Client: The target is phosphoribosylglycinamide formyltransferase: MPHPIMFSDDDPLLAKVRKVALGFPEAFEKVSHGRPAFFVSKMFVMYGGSVRPQTKGADYVQYPRSIMVKVDESDRRALEQDRRFFYPAYLGPSGWLGLDLAATKKVDWNEVTELIDASYRLVAPRKLLLRLDEA

The starting nanobody, numbered sequentially along its chain, is: QVQLVESGGGLVQAGGSLRLSCAASRSTSSRFTVGWYRQAPGKQRELVADIYGNGSTKYADSVKGRFTIARDNAKNTAYLQMNSLKPEDTAVYYCNALILAGRFKDLWGQGTQVTVSS

The two are predicted to dock like this:
């Protein structure tokens, strides 16, 4: 059963995230749980996410204009102290963090690109990483 | 240092065709997203078509079925085939390329005028 669509294809932030993510070797997009998700066999970016409520029965807090990325252990402690980052429901225990792109007036696209690159490198096969480094 | 060189614009009668080209000045990889945008006088710049690094495409509703974006990675060139042109397609067309060569680079061409007469 497909989830309800939780994004607008006219979202200009999604448009740039899509352009960045689909630039990585063998990357492809599909809708996963109603959200745009980017894969190289395993997922390395999802656009949009949520935070589990502390109170049972309460609504999840939605971050529809965000990216969820897998984060290296060495970076996680510092990023978790940055208020723009959130601990996403379901993916958080697997080492993912969310960055709220709507938290500031201007998005730092170099930072976003670096986060997506690092996430890709955590999940992609070694041969694709060699191709990425040669380019 | 990468520059985008656009060509193929001009004057054409309604119902006619044009092919725009956008050539990158240096070798690019399949990781480039290339797109065409257009801006008519007094209007906001709008997406016409994108072709992503993986080869998939996105079109504005107003051009679906009439325009086709394609790329030739060996020539570092993207093309926009514009068929069944209408006066409403009159605009300056801009090539956009997003390059992931260690840094995010969002490059724009100078633009080429397309004029469709009735």
């Amino acid at each position: 059963m497909p989830h309800p669509i939780m994004f607008s294809d006219d979202d200009p932030l999604l448009a740039k995230v899509r352009k960045v993510a689909l630039g990585f070797p063998e990357a492809f997009e599909k809708v996963s749980h109603g959200r745009p998700a980017f894969f190289v066999s395993k997922m390395f970016v999802m656009y949009g996410g949520s935070v589990r409520p502390q109170t049972k029965g309460a609504d999840y807090v939605q971050y529809p204009r965000s990216i969820m990325v897998k984060v290296d252990e060495s970076d996680r402690r510092a990023l978790e102290q940055d208020r723009r980052f959130f601990y996403p429901a379901y993916l958080g225990p697997s080492g993912w963090l969310g960055l709220d792109l709507a938290a500031t007036k201007k998005v730092d696209w170099n930072e976003v690109t670096e986060l997506i690159d690092a996430s890709y490198r955590l999940v992609a096969p070694r041969k694709l990483l060699l191709r990425l480094d040669e380019a | 240092q990468v520059q985008l060189v656009e060509s193929g614009g001009g004057l054409v009668q309604a119902g006619g065709s044009l092919r725009l080209s956008c050539a990158a000045s240096r070798s690019t990889s399949s990781r480039f997203t290339v797109g065409w945008y257009r801006q008519a006088p007094g209007k906001q710049r709008e997406l016409v078509a994108d072709i992503y690094g993986n080869g998939s495409t996105k079109y504005a509703d107003s051009v679906k079925g009439r325009f086709t974006i394609a790329r030739d990675n060996a020539k570092n060139t993207a093309y926009l085939q514009m068929n069944s042109l209408k006066p409403e397609d009159t605009a300056v067309y801009y090539c956009n390329a997003l390059i992931l060569a260690g840094r995010f680079k969002d490059l724009w061409g100078q633009g080429t005028q397309v004029t469709v007469s009735s």

Consultant: Every structure and outcome here is computed rather than measured.

Client: What do N54D, K58R and F104H do to the nanobody?

Consultant: Together they are predicted to be very harmful. In the starting design, Asn54 hydrogen-bonds to the backbone of target Leu22 and Ala27, Lys58 pairs with target Asp9, and Phe104 rests against target Lys16, Val20 and Trp109. The variant has no reliable pose, so no single mutation can be blamed.

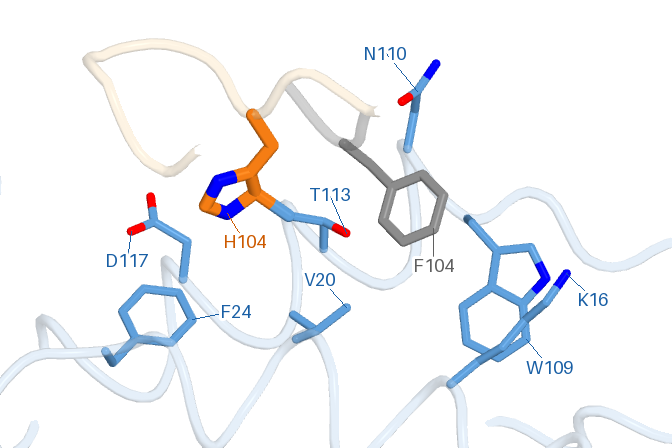
F104H near target Val20, Trp109 and Asn110, with the old side chain gray, the new one orange and target residues blue. Only one of the repeated predictions is pictured each time, with dashes for its possible hydrogen bonds; the text goes by what most predictions agree on, which may be fewer bonds.

Client: What about R103Q on the starting design?

Consultant: It is predicted to improve binding and becomes the incumbent. Binder Arg103 only grazes target Asn110, as does the glutamine. The mutation removes a positive charge, but the contacts do not explain the gain.

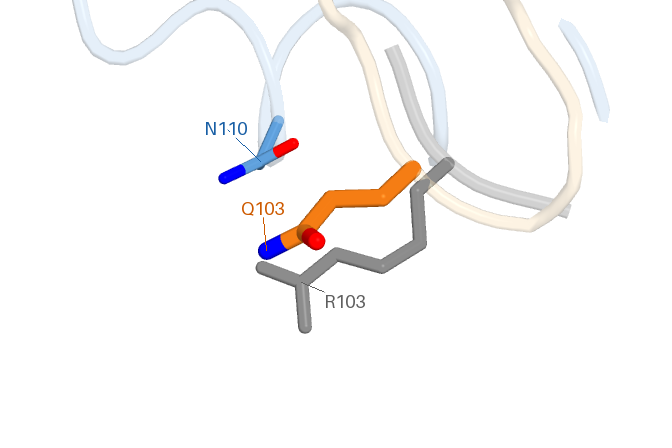
R103Q beside target Asn110.

Client: And adding F32N, N54A and L100F?

Consultant: The trio is expected to enhance affinity, and all three are kept. Binder Leu100 only brushes target Val20 and Thr113, whereas the larger phenylalanine packs against both. Ala54 gives up the asparagine's bond to target Ala27 but retains the backbone hydrogen bond to Leu22, and binder Gly53 adds another. Position 32 has no steady contact either way.

Elsewhere, binder Asp50 loses its salt bridge to target Lys19, and binder Leu98 and Phe104 come off target Val20. The new packing may outweigh these losses, but the credit belongs to the set.

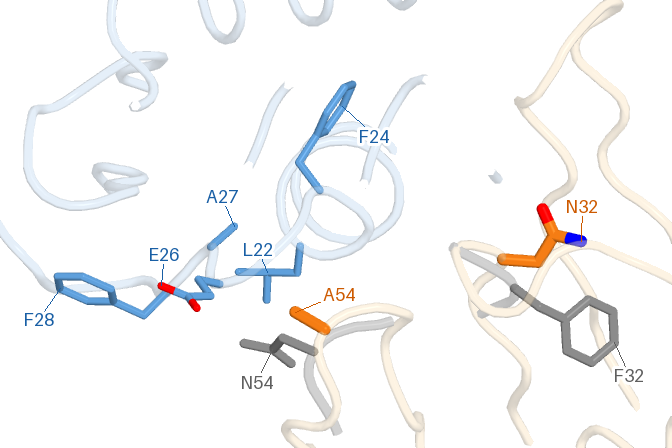
N54A and F32N, with target Leu22, Phe24 and Ala27.

Client: How do D50K and S56N fare?

Consultant: They are expected to hurt badly. Binder Asp50 lightly touches target Lys19, and binder Ser56 skims target Leu22. The variant finds no dependable placement. Putting a lysine near Lys19 could cause repulsion, though the pair leaves the cause open.

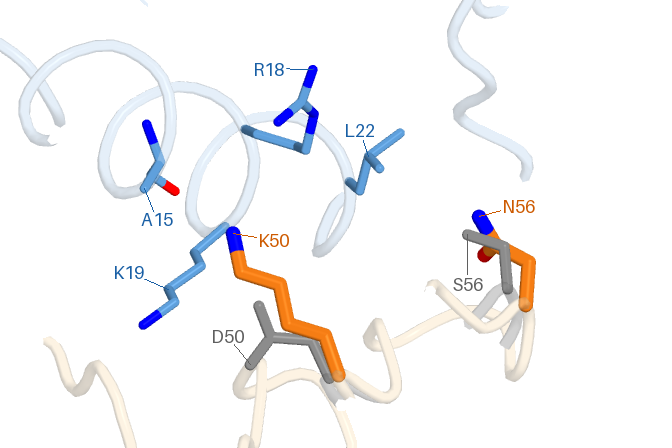
S56N and D50K overlaid on the earlier pose, near target Lys19 and Leu22.

Client: Suppose the mutations are T33I and F104T?

Consultant: They are predicted to impair binding severely. Binder Thr33 packs against target Lys19 and hydrogen-bonds to its backbone, while binder Phe104 lies on target Trp109 and Asn110. Isoleucine adds bulk and threonine removes an aromatic face. Either might matter, and no trustworthy complex emerges to tell them apart.

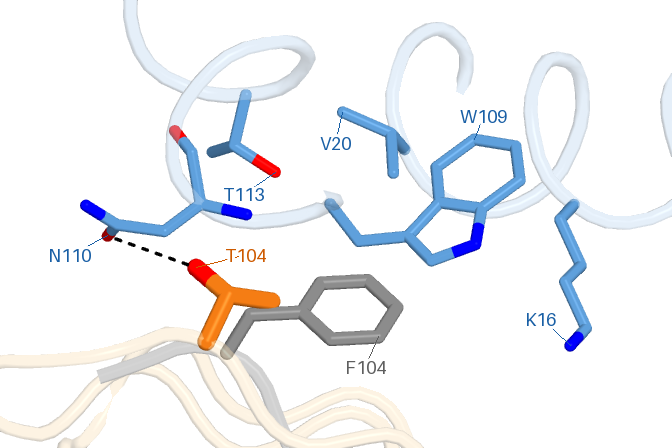
F104T near target Trp109 and Asn110.

Client: What happens with Y52V, F100M and F104N?

Consultant: This round is expected to reduce affinity sharply. Three binder rings go at once: Tyr52 from target Arg18, Lys19 and Leu22, Phe100 from Val20 and Thr113, and Phe104 from Trp109 and Asn110. Losing so much packing surface plausibly explains why the pose becomes uncertain.

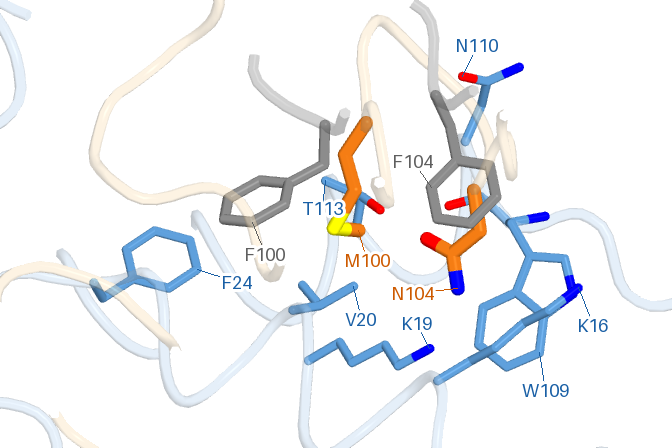
F100M and F104N overlaid on the earlier pose, near target Val20, Trp109 and Thr113.

Client: How about T33Q, Y52T and L98Y?

Consultant: The combination is predicted to be highly harmful. All three original binder residues touch target Lys19. Two grow and one shrinks, which could spoil the fit around that lysine, but there is no credible pose to confirm it.

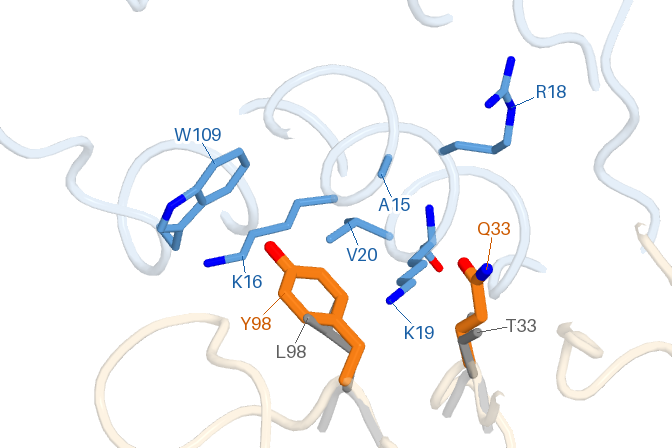
L98Y and T33Q overlaid on the earlier pose, around target Lys19.

Client: And Y52H with F104L?

Consultant: A large drop in affinity is expected. Histidine offers a smaller, more polar ring to target Arg18, Lys19 and Leu22, while leucine offers target Trp109 a greasy side chain without a flat face. The binder cannot be placed with confidence, and the two effects remain entangled.

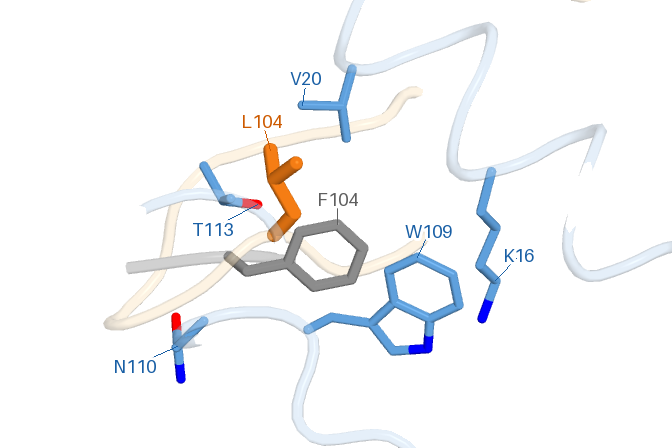
F104L overlaid on the earlier pose, near target Trp109 and Asn110.

Client: What do G53N, G102E and F104Y bring?

Consultant: They are predicted to impair binding greatly, despite several new contacts. Binder Asn53 keeps the backbone bond to target Leu22 and reaches Gly23 and Phe24. Binder Tyr104 hydrogen-bonds to target Lys16 but loses the backbone bond to Asn110, and binder Glu102 lacks even the glycine's faint touch on that residue.

Binder Ala54 also lets go of target Leu22, and binder Arg31 leaves target Gly23 for a salt bridge with Asp117, close to the like-charged Arg121. This suggests a shift to a less favorable fit.

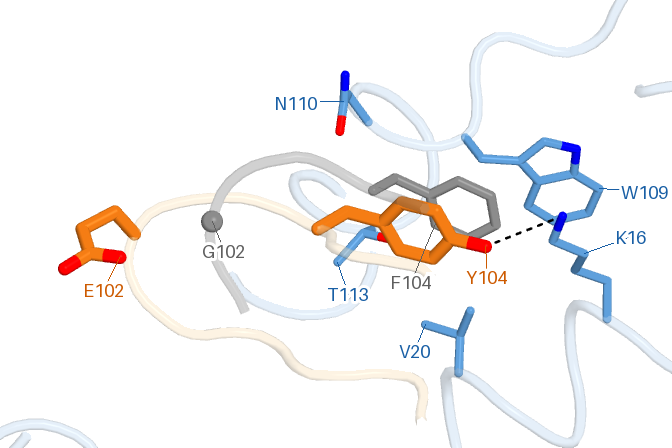
F104Y and G102E, with target Lys16, Trp109 and Asn110.

Client: What does F104Y do alone?

Consultant: It is expected to hurt. Tyrosine preserves the packing on target Trp109 and Asn110 and the backbone bond to Asn110, but binder Phe100 loses contact with target Val20. The added hydroxyl may disturb how the two neighboring rings settle.

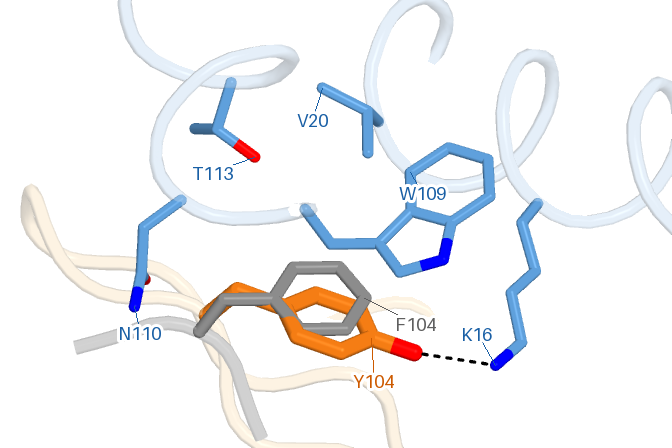
F104Y near target Val20, Trp109 and Asn110.

Client: What is the forecast for Y52W and D106E?

Consultant: The pair is predicted to be very harmful. Binder Tyr52 fits against target Arg18, Lys19 and Leu22, and binder Asp106 forms a salt bridge with target Lys16. Both replacements keep the general chemistry but are larger, so size may be the trouble. With no settled pose, that remains a guess.

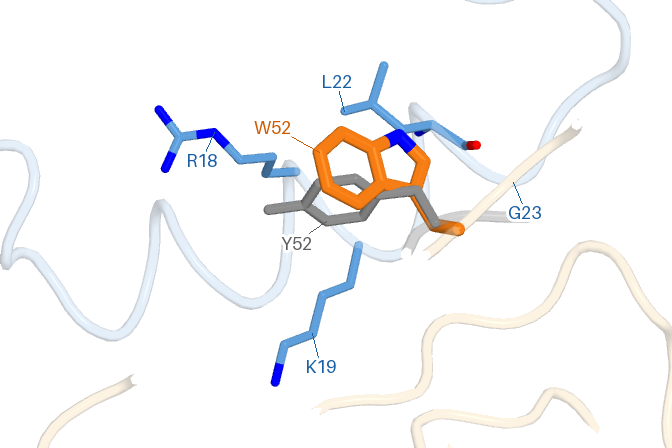
Y52W overlaid on the earlier pose, near target Arg18, Lys19 and Leu22.

Client: And G53A?

Consultant: It is expected to reduce affinity greatly. Alanine touches target Gly23, but the glycine's backbone hydrogen bond to target Leu22 disappears. Glycine permits backbone shapes and close approaches that other residues resist, which may matter in this loop.

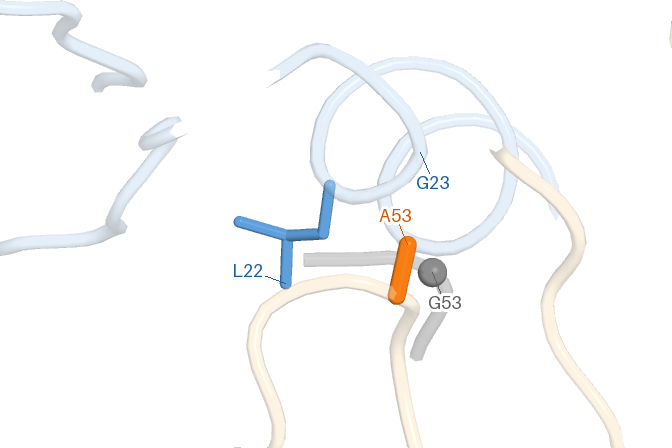
G53A beside target Leu22 and Gly23.

Client: What about G53E?

Consultant: This is predicted to impair binding, though less than alanine. Glutamate keeps the bond to target Leu22, packs along Gly23, Phe24 and Pro25, bonds to the Glu26 backbone and pairs with Arg131. However, binder Ala54 loses target Leu22, binder Phe100 loses target Val20, and binder Arg31 again sits by target Asp117 and Arg121. All three replacements at 53 cost a backbone bond to Leu22, which suggests that glycine best preserves the loop's fit.

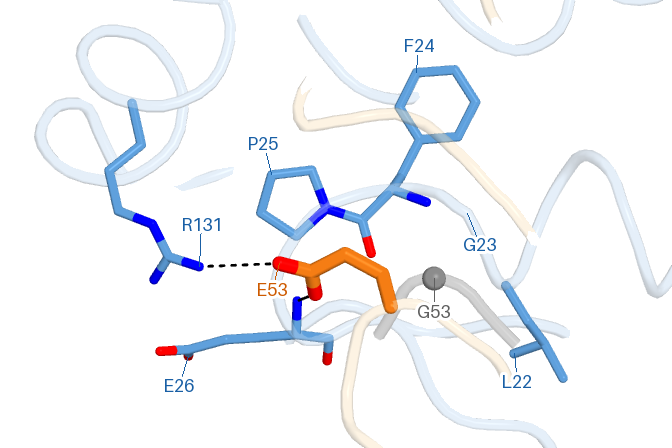
G53E with target Leu22, Gly23, Glu26 and Arg131.

Client: How does Y52L compare with the incumbent?

Consultant: It is expected to hurt severely, and no convincing pose forms. This round isolates binder Tyr52, whose broad ring covers target Leu22 and the long side chains of Arg18 and Lys19. Hydrophobic character alone seems insufficient there.

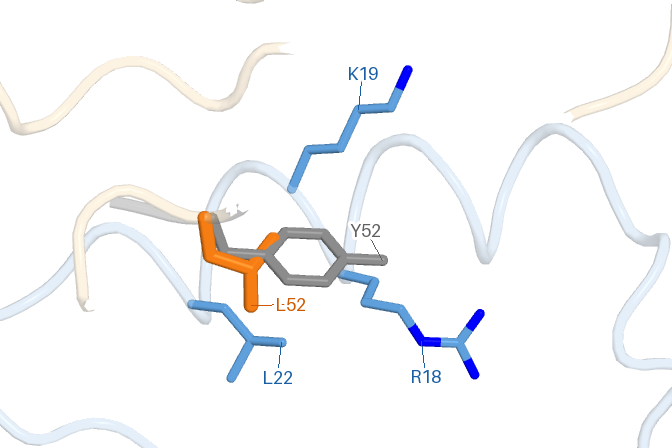
Y52L overlaid on the earlier pose, near target Arg18, Lys19 and Leu22.

Client: What comes of R31W?

Consultant: It is predicted to be strongly harmful. Binder Arg31 packs against target Gly23 and Leu132, while tryptophan makes no lasting contact. Binder Asn32 picks up target Gly23 and binder Phe104 picks up target Thr113, apparently without compensating. A slender, flexible side chain may suit this spot better than a rigid double ring.

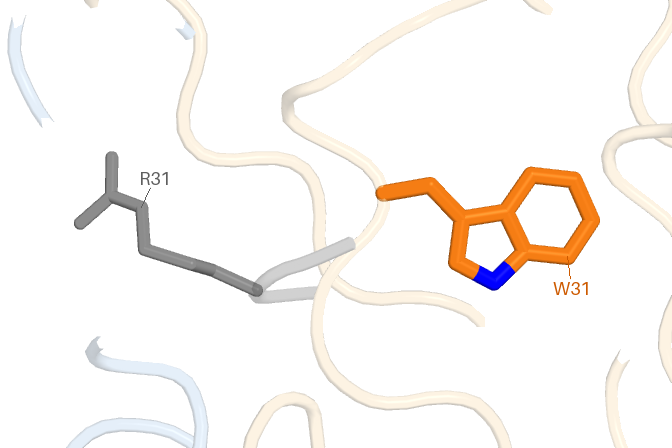
R31W with the old binder overlaid on the new pose, and no target residue near enough to draw.

Client: And K58N with F104A?

Consultant: Affinity is expected to fall steeply. Binder Asn58 loses the salt bridge to target Asp9, although it also removes a positive charge near target Arg18. Binder Ala104 still touches target Trp109 but loses both the packing and the backbone bond at Asn110. Either loss could contribute.

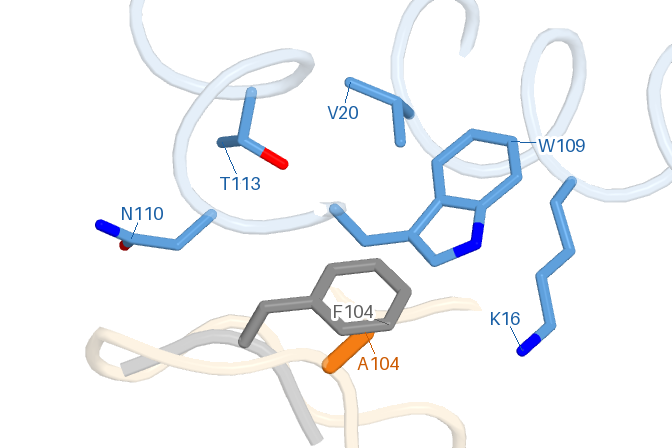
F104A near target Trp109 and Asn110.

Client: What does L98I do?

Consultant: It is predicted to be harmless, with no clear gain, so the incumbent stays. Isoleucine packs on target Lys19 as leucine does, and binder Phe104 regains target Val20. The position seems to tolerate a different branching pattern.

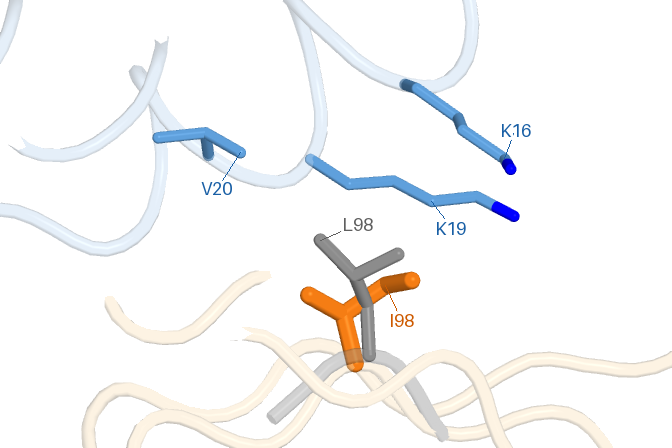
L98I near target Lys16, Lys19 and Val20.

Client: And T33A with L98V?

Consultant: The pair is predicted to be helpful and becomes the incumbent. Both smaller residues still pack on target Lys19, although Ala33 cannot make the threonine's hydrogen bond. Binder Asp106 adds packing to its salt bridge with target Lys16. Less bulk may let the surfaces settle together, but neither mutation is tested alone.

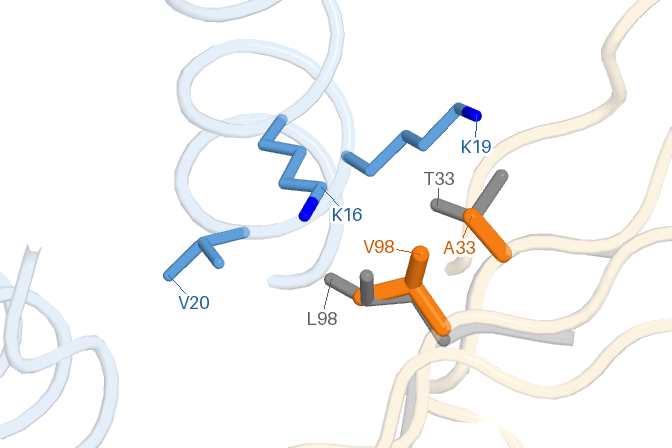
L98V and T33A around target Lys16, Lys19 and Val20.

Client: Which design is best overall?

Consultant: The one carrying F32N, T33A, N54A, L98V, L100F and R103Q. It is predicted to bind far better than the starting design, with a confidently modelled interface.

Its sequence is: QVQLVESGGGLVQAGGSLRLSCAASRSTSSRNAVGWYRQAPGKQRELVADIYGAGSTKYADSVKGRFTIARDNAKNTAYLQMNSLKPEDTAVYYCNAVIFAGQFKDLWGQGTQVTVSS

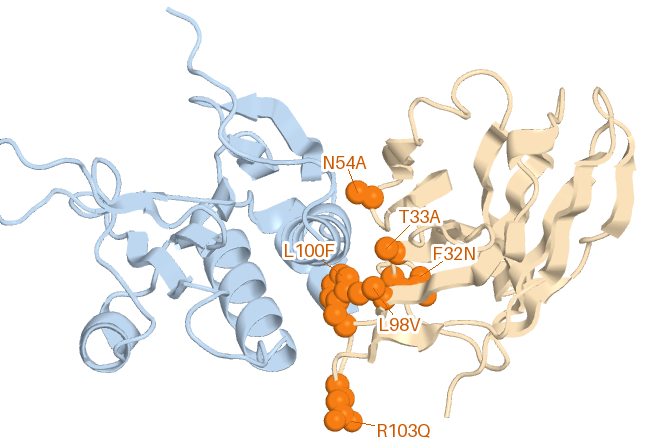
The final complex, with the target pale blue, the binder pale orange and side chains that differ from the start as orange spheres.

Client: So what does this target want from a binder?

Consultant: The predictions favor a close fit around the target helix bearing Lys16, Lys19, Val20 and Leu22. Target Lys19 is central: binder Tyr37 and Asn96 hydrogen-bond to it, compact Ala33 and Val98 flank it, and Tyr52 covers it along with target Arg18 and Leu22. Binder Phe100 and Phe104 supply hydrophobic rings for the patch formed by target Val20, Trp109, Asn110 and Thr113.

At the edges, the models favor glycine at binder 53, a backbone bond from binder 54 to target Leu22, and arginine at 31 against target Gly23 and Leu132. Neutral glutamine is preferred to arginine at binder 103. Binder Lys58 and Asp106 complement target Asp9 and Lys16, though neither is tested in isolation.

The predictions argue against replacing binder Tyr52 or Phe104, adding a side chain at 53, or putting tryptophan at 31. More tentatively, they discourage extra bulk or positive charge around target Lys19. New contacts appear to be worth little here when they displace those on target Leu22 and Val20 without a better overall fit.